# Tuning a minibinder against a double zinc ribbon protein

The target is a double zinc ribbon domain-containing protein from a Deltaproteobacteria bacterium: MRELFLPGVCLLCGNECIPAPEYLPKALDYRLCEACSAALAPYSGPSCEICSLPFMGEGPSHLCPQCEKQAPIFDYLSTWGSYSSTLREGIISFKYKGELATRGLLSALFIESLKCAWGEHSPFDAIVPVPPSSERLKERGYDLPSYLALKAAKTWGVKWRPSALERRNGGGHVAGLPLKERWRVVRGLYSAREELAGWVLLVDDVATSLSTLRACAKCCLDAGAEGVSCATLARTPMTPAKGK

The starting design is a 94-residue minibinder: MKKLSKKEKKEIKKIFRKMLKKVLKEIKKMEDGKEVRKLFKRLIRKFRKYLESNGLDEALKFLDNPEDEDNPVYLFFRSFKRSLFREWRKIRKK

Computed backbone of the complex, before any changes:
């Protein structure tokens, strides 16, 4: 039996619920308290026009310094929100506790993000999840990117290609390497198992340094894709404490 | 193989800017990304015909071989694709 969310209690914090938030379709009956509903609202402020890095503040969207210096190989990264308190806890709850009601909520947020970015009819020919490491899959027991990709594919009527990419074991010693060699290790962790064509949407749960998405996008292009875009539930904000 | 001069790159950017301005009214009417993709593909065909008519054979070779991520024509097309979708998404936001 799947885990059921309790009526009258928030899926995320357990406090008293209100009606479903307006950023989700009314037919979806996900119960959230007022605080969690507000915290899960989509990010709507200024952000990087390629990688969706949030700029926190006022002003127009523009390119972040990294994308301006060297644009990533993928076309665009769509994200629902910042990888912060409430959204982070929801993703962690799914990954480590296996709560099925949280999975439904996360997929609903993801689908709304996709519709905002590309509309009701997709420009993509295939939707490809970023494959997990075997270490991560053993730790968590669920493959959230693959689940999100399936939901997107069903919603848009687009091919779901869950086996198009594979990830090698290894890369556990990356922290000791210079930054340039870390990229080479990450780049070598992924390969395509299948030929691809047309426009591909890569799906992951959280976008951090973009190394994984860049590596997977390269694999898709090498396998024949004409272009690659990315989508995630969350985008990690810029690291504030950087030494130069 | 550095094929495209600084002057040629500047001219291509100018062409893409003009193409984008020309289609802004058209993308305002589009409801989803599938329609924007069709427009993008039409614009790329027009650009290919321009390259053919002006004897820009090296740029045509780059257009037909996108596998090199440092391909300067591919980089311009990716930038143009981004601009087209970005302007369309701005129109959809209220």

The site on the target includes a helix and loop running from Lys115 to Asp125, a stretch from Pro72 to Tyr76, and Glu49, Trp199 and Glu226. The binder meets it mainly with its second and fourth helices.

All structures here, and all verdicts on whether binding rises, falls or holds, are computed rather than measured. Each variant mutates the incumbent, the best binder so far, and its mutations are kept only if it beats that design.

## Gly33 to Gln, Arg86 to Leu

Q: The binder's Gly33 shares a backbone hydrogen bond with the target's Trp118, and its Arg86 forms a salt bridge with the target's Glu49. With glutamine and leucine there, is it predicted to hold on more firmly?

A: No, far less firmly. The variant finds no reliable pose. Glycine may allow a close backbone approach that a side chain obstructs, but this pair alone cannot assign blame.

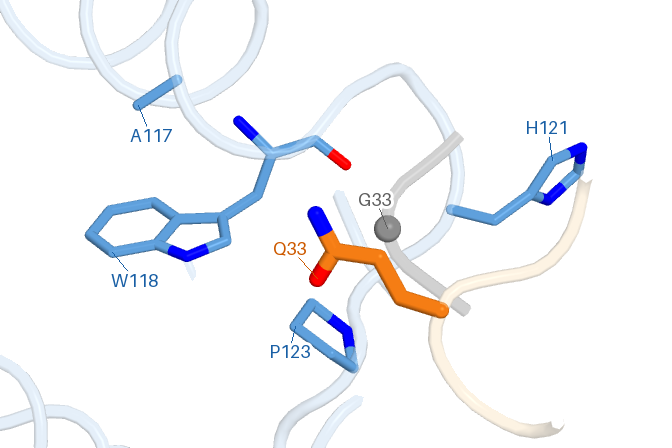
Gly33 to Gln near the target's Trp118 and His121, with the old side chain gray, the new one orange and target residues blue. In every panel, a dashed line is a polar contact in that particular model; the text counts only contacts that most of the models share.

## Phe77 to Met

Q: Phe77, in the binder's fourth helix, makes no lasting contact with the target. Is methionine a predicted upgrade or downgrade?

A: An upgrade, and this variant becomes the incumbent. Met77 makes no lasting contact either. The binder's Arg78 gains a salt bridge to the target's Asp75 and its Arg89 reaches the target's Trp118, while contacts elsewhere lapse. The benefit is presumably indirect, perhaps through helix packing.

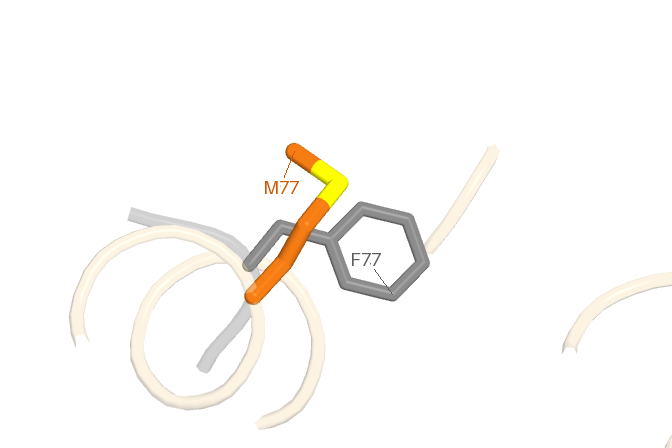
Phe77 to Met, with no target residue near enough to draw.

## Arg37 to Val

Q: Arg37, in the binder's second helix, lies against the target's Pro123 and Trp199, hydrogen-bonds to the Pro123 backbone and pairs with Asp125. Is the valine variant predicted to bind tighter or looser?

A: Much looser. Valine still touches the proline and tryptophan but loses the hydrogen bond and salt bridge. Nonpolar contact alone seems insufficient here.

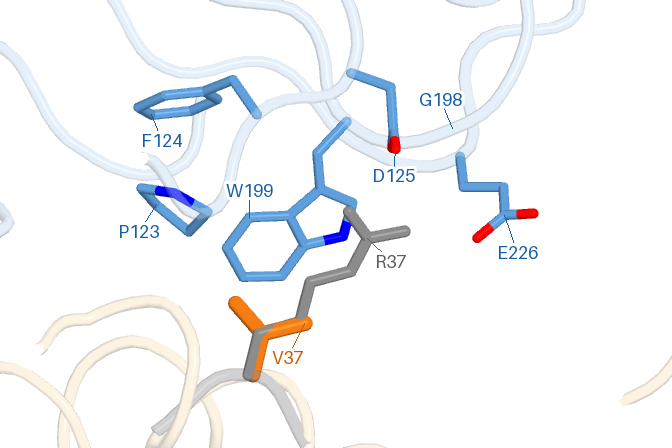
Arg37 to Val beside the target's Pro123, Asp125 and Trp199.

## Arg89 to Phe

Q: The binder's Arg89 rests on the target's Tyr76, Ala117 and Trp118 and hydrogen-bonds to the Ala117 backbone. Would phenylalanine give a firmer predicted hold?

A: No, a far weaker one. The ring touches only the target's Cys116. Despite the aromatic neighbors, this spot probably suits a long, flexible chain ending in a hydrogen-bond donor.

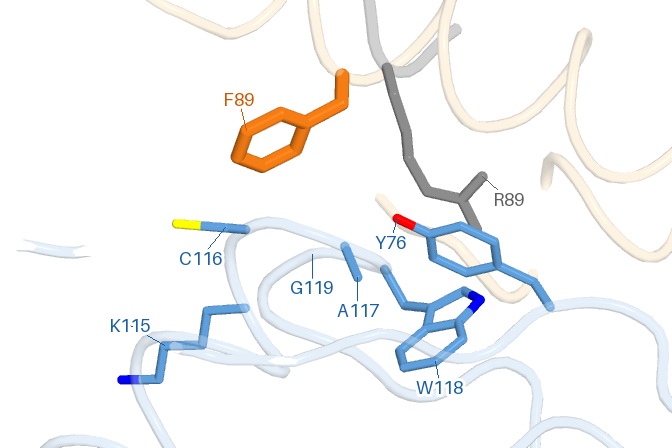
Arg89 to Phe near the target's Tyr76, Cys116, Ala117 and Trp118.

## Arg37 to Glu, Phe40 to Trp

Q: The binder's Arg37 bonds to the target's Pro123 and Asp125, while its Phe40 leans on the target's Trp199. Are glutamate and tryptophan a predicted upgrade or downgrade?

A: A large downgrade. Glu37 keeps its packing but loses both polar links, and Trp40 has no stable target contact. An acid facing the target's Asp125 is a likely liability, though either mutation could contribute.

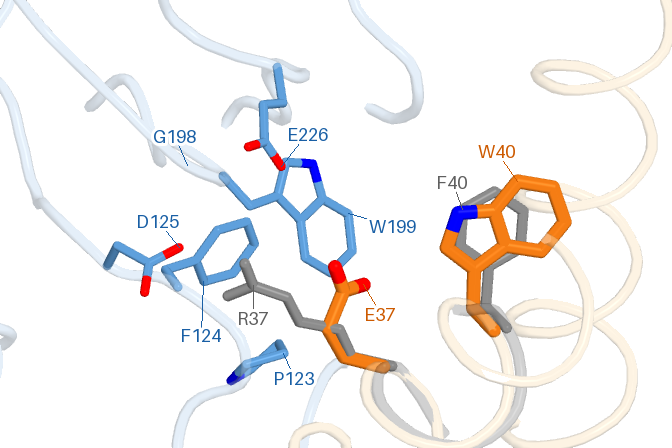
Arg37 to Glu and Phe40 to Trp near the target's Pro123, Asp125 and Trp199.

## Arg86 to Leu

Q: This time the binder's Arg86, which pairs with the target's Glu49, changes alone. Is predicted binding tighter or looser?

A: Neither; it roughly matches the incumbent. Leucine still touches Glu49, so the salt bridge looks dispensable. That points to the binder's Gln33 as the trouble in the first variant.

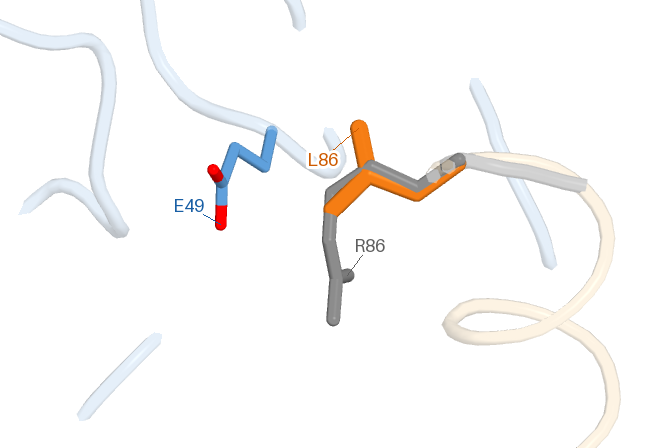
Arg86 to Leu beside the target's Glu49.

## Arg37 to Lys, Arg82 to Gln

Q: The binder's Arg37 pairs with the target's Asp125. Its Arg82 touches the target's Ile50 and Asp75 and hydrogen-bonds to the backbone of Pro72, Phe74 and Asp75. Would lysine and glutamine be expected to hold more firmly?

A: No, about as firmly as before. Lys37 reproduces arginine's contacts, suggesting that a long, positive side chain is what counts. Gln82 keeps its packing but bonds only to the target's Asp75 backbone. Neither mutation is kept.

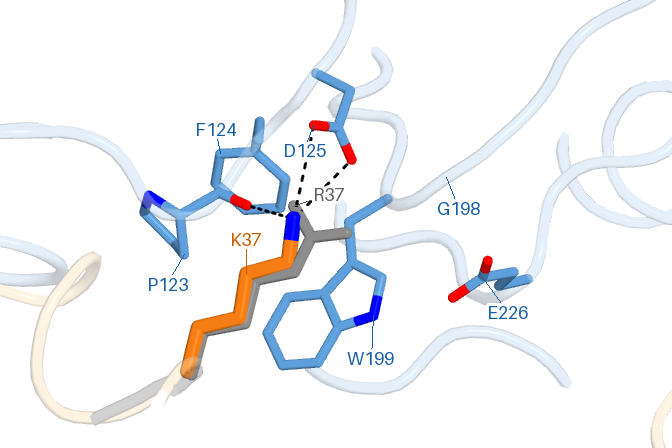
Arg37 to Lys beside the target's Pro123, Asp125 and Trp199.

## Lys41 to Gly

Q: Lys41, in the binder's second helix, forms a salt bridge with the target's Glu226. Is glycine a predicted upgrade or downgrade?

A: Neither; a sideways move. The contact disappears at no apparent cost, perhaps because water competes well for such charges.

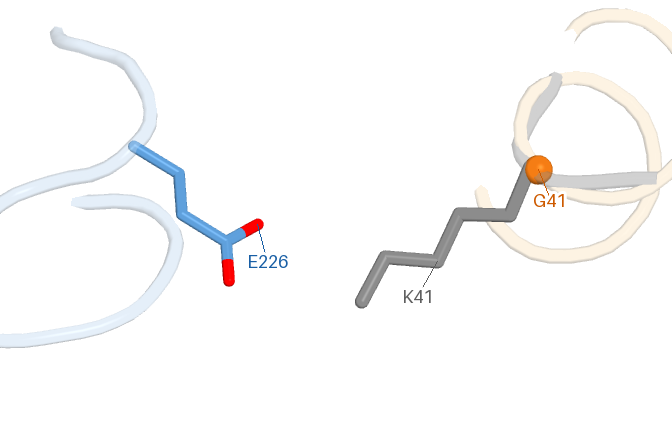
Lys41 to Gly near the target's Glu226.

## Gly33 to Trp, Phe40 to Arg

Q: The binder's Gly33 and Phe40 meet the target's Trp118 and Trp199, respectively. With tryptophan and arginine in their places, is modelled binding tighter or looser?

A: Much looser, with no dependable pose. Bulk at position 33 plausibly blocks the backbone approach, although losing the binder's Phe40 ring may also hurt.

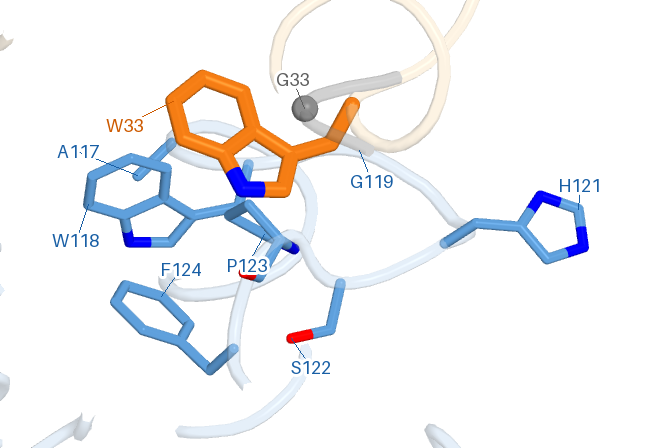
Gly33 to Trp, overlaid on the incumbent's pose, near the target's Trp118, His121 and Pro123.

## Phe40 to Trp, Arg89 to Pro

Q: The binder's Phe40 touches the target's Trp199, and its Arg89 spans the target's Tyr76, Ala117 and Trp118. Would tryptophan and proline make the predicted grip firmer?

A: No, far weaker. The binder shifts on the target. Trp40 retains the Trp199 contact, but Pro89 loses all of arginine's. Proline also disrupts helices, making it the likelier, though unproven, cause.

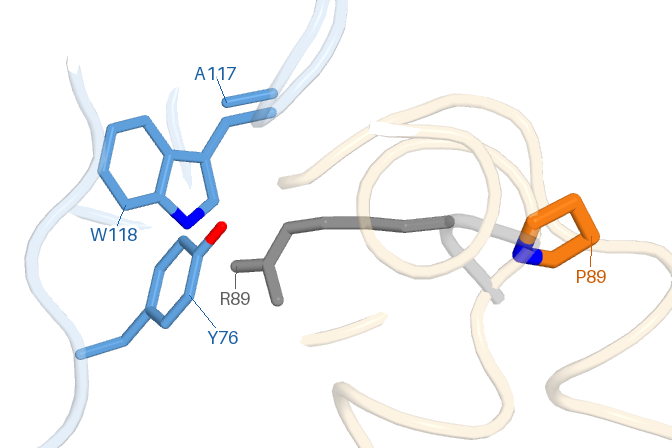
Arg89 to Pro near the target's Tyr76, Ala117 and Trp118.

## Glu69 to Asp

Q: Glu69 lies in a binder loop and has no persistent target contact in the incumbent. Is aspartate a predicted upgrade or downgrade?

A: Neither. The shorter acid also stays free of the target, so the swap probably disturbs little.

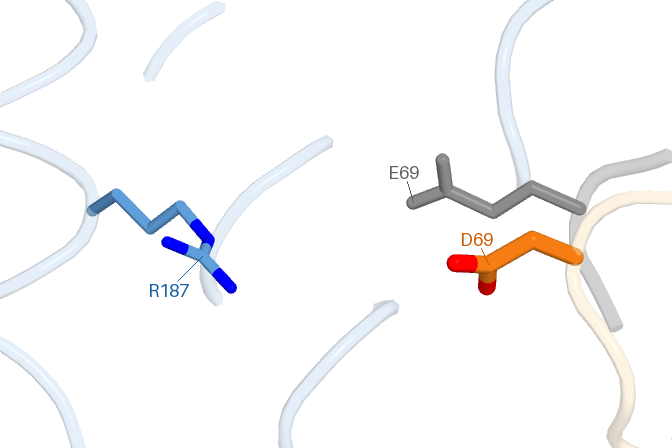
Glu69 to Asp near the target's Arg187.

## Lys81 to Tyr, Arg92 to Asp

Q: The binder's Lys81 lies against the target's Trp199 and forms a salt bridge with Asp75. Its Arg92 hydrogen-bonds to the target's backbone at Lys115 and Cys116. Do tyrosine and aspartate predict tighter or looser binding?

A: Much looser. Tyr81 keeps the packing without the charge pair, Asp92 loses contact, and the binder's Phe85 leaves the target's Trp199. Aspartate cannot donate hydrogen bonds to backbone carbonyls as arginine does, so both mutations are plausible causes.

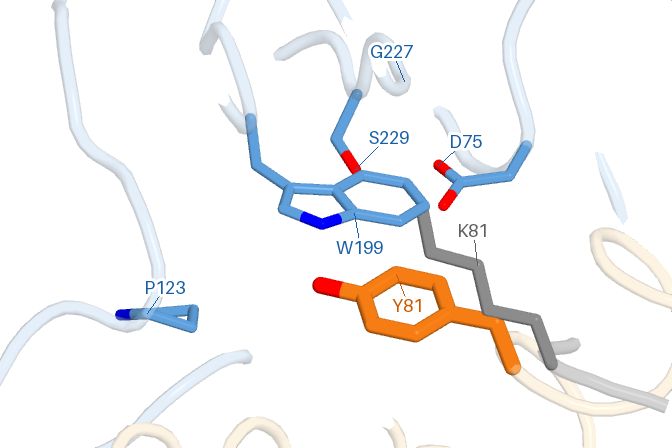
Lys81 to Tyr beside the target's Asp75 and Trp199.

## Asp68 to Lys, Arg82 to Gln

Q: The binder's loop residue Asp68 has no regular target contact, while its Arg82 touches the target's Ile50 and bonds to the backbone from Pro72 to Asp75. With lysine and glutamine, is the predicted hold firmer?

A: Yes, firmer, and both mutations join Met77 in the new incumbent. Lys68 reaches the target's Leu221 and Glu226, while Gln82 retains its packing and the Asp75 backbone bond. Replacing an acid with a base near Glu226 may help. Gln82 appeared earlier in a neutral pair, which hints that Lys68 matters more, but neither is tested alone.

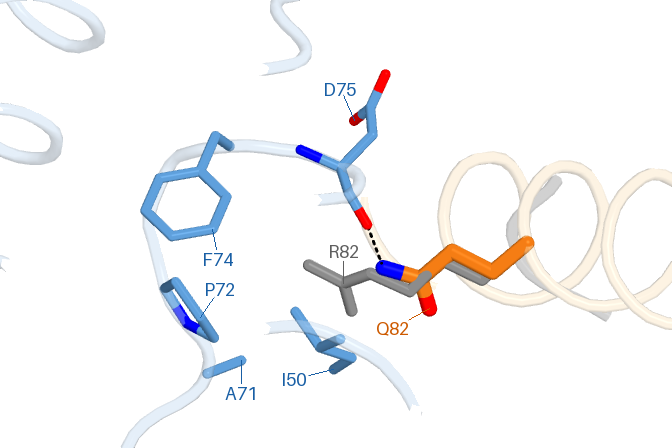
Arg82 to Gln near the target's Ile50, Pro72, Phe74 and Asp75.

## Lys81 to Glu

Q: The binder's Lys81 still pairs with the target's Asp75 and rests on Trp199. Is glutamate a predicted upgrade or downgrade?

A: A large downgrade. Glu81 keeps the tryptophan contact but puts negative charge beside the target's Asp75. Repulsion likely replaces attraction, and new salt bridges from the binder's Arg37 and Arg78 do not compensate.

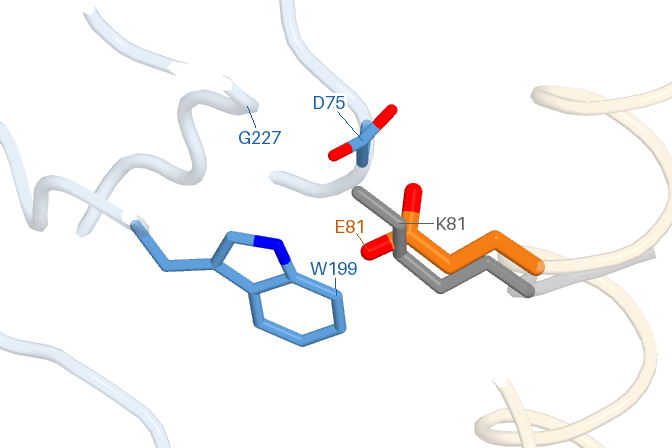
Lys81 to Glu beside the target's Asp75 and Trp199.

## Gly33 to Ile, Arg86 to Val

Q: The binder's Gly33 bonds to the target's Trp118 backbone, and its Arg86 pairs with the target's Glu49. Is the isoleucine and valine variant predicted to be tighter or looser?

A: Much looser; no convincing pose emerges. Since position 86 tolerates leucine, crowding at 33 is the likelier explanation, as with glutamine and tryptophan.

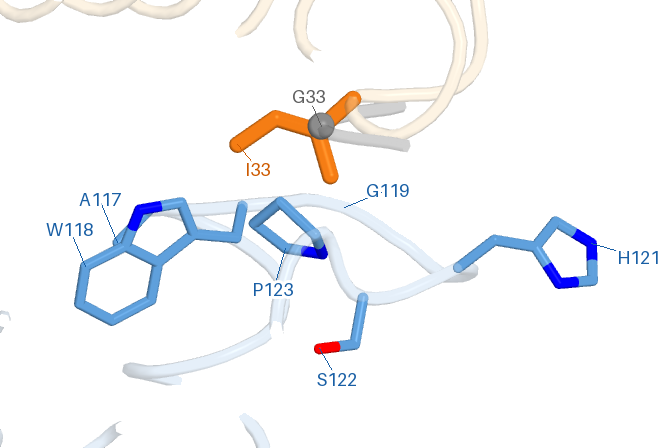
Gly33 to Ile, overlaid on the incumbent's pose, near the target's Trp118, His121 and Pro123.

## Lys81 to Tyr, Arg86 to His

Q: The binder's Lys81 and Arg86 form salt bridges with the target's Asp75 and Glu49, respectively. Would tyrosine and histidine be expected to hold on more firmly?

A: No, far less firmly. Both keep their packing but lose their salt bridges, and the binder's Phe85 again leaves the target's Trp199. The Glu49 bridge was expendable earlier, so suspicion falls mainly on Tyr81.

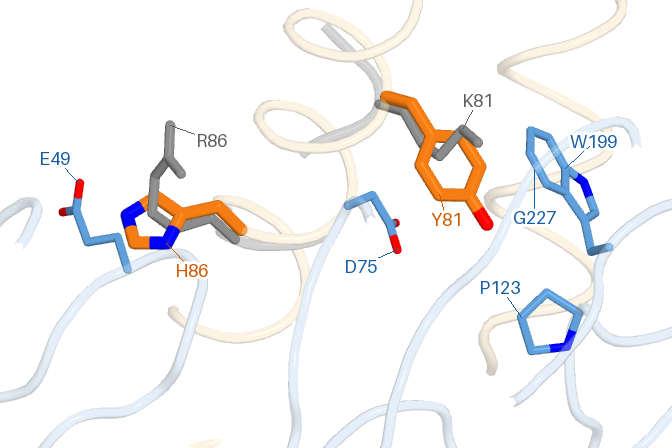
Lys81 to Tyr and Arg86 to His near the target's Glu49, Asp75 and Trp199.

## Asp32 to Met, Tyr74 to Ser

Q: The binder's Asp32, just before its second helix, touches the target's Gly119 and His121. Its Tyr74 hydrogen-bonds to the target's Glu226 backbone. Are methionine and serine a predicted upgrade or downgrade?

A: A large downgrade, with no trustworthy pose. Aspartate may stabilize the start of the helix, and serine is probably too short to replace tyrosine's bond, but their effects cannot be separated.

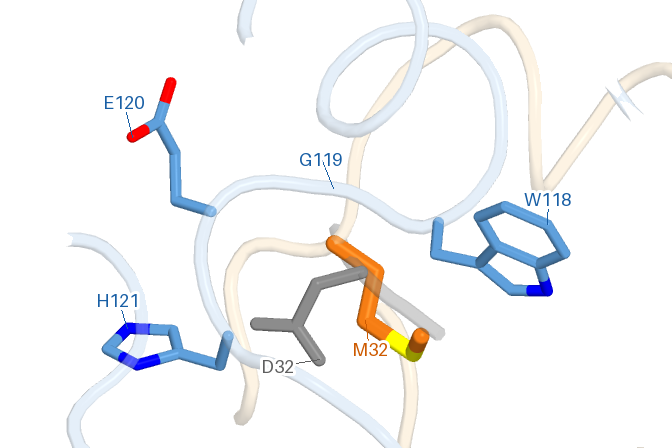
Asp32 to Met near the target's Gly119, Glu120 and His121.

## What this target wants

The best design is predicted to bind better than the start, with a confidently modelled interface. It carries Asp68 to Lys, Phe77 to Met and Arg82 to Gln: MKKLSKKEKKEIKKIFRKMLKKVLKEIKKMEDGKEVRKLFKRLIRKFRKYLESNGLDEALKFLDNPEKEDNPVYLFMRSFKQSLFREWRKIRKK

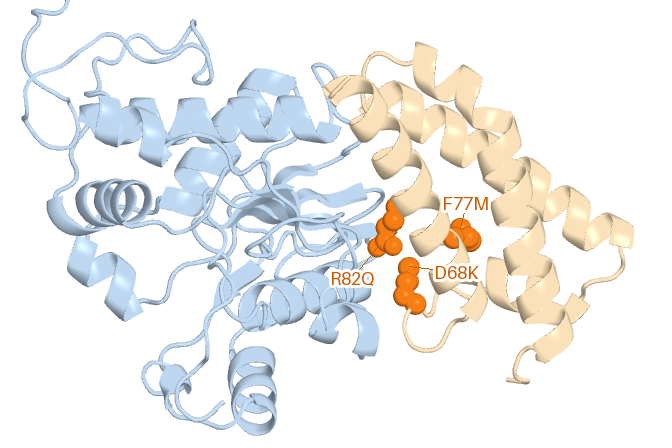
The final complex, with the target pale blue, the binder pale orange and the changed side chains as orange spheres.

The predictions favor positive side chains at chosen acidic spots: arginine or lysine at binder position 37, facing the target's Asp125, and lysine at 81, facing its Asp75. They favor arginine at 89, against the target's Tyr76 and Ala117, and glycine at 33, where the backbones meet. The binder's Phe40, Phe85 and Trp88 supply aromatic packing on the target's Trp199 and Trp118, though none is tested alone. Methionine at 77 helps, as does Lys68 together with Gln82.

The predicted hazards are bulk at binder position 33, loss of positive charge at 37 or 81, and phenylalanine or proline at 89. The binder's Asp32, Tyr74 and Arg92 are prudent to keep, although that evidence comes from paired mutations. Its salt bridges from positions 41 and 86 appear optional, so the predictions reward where a charge sits more than charge pairing in general.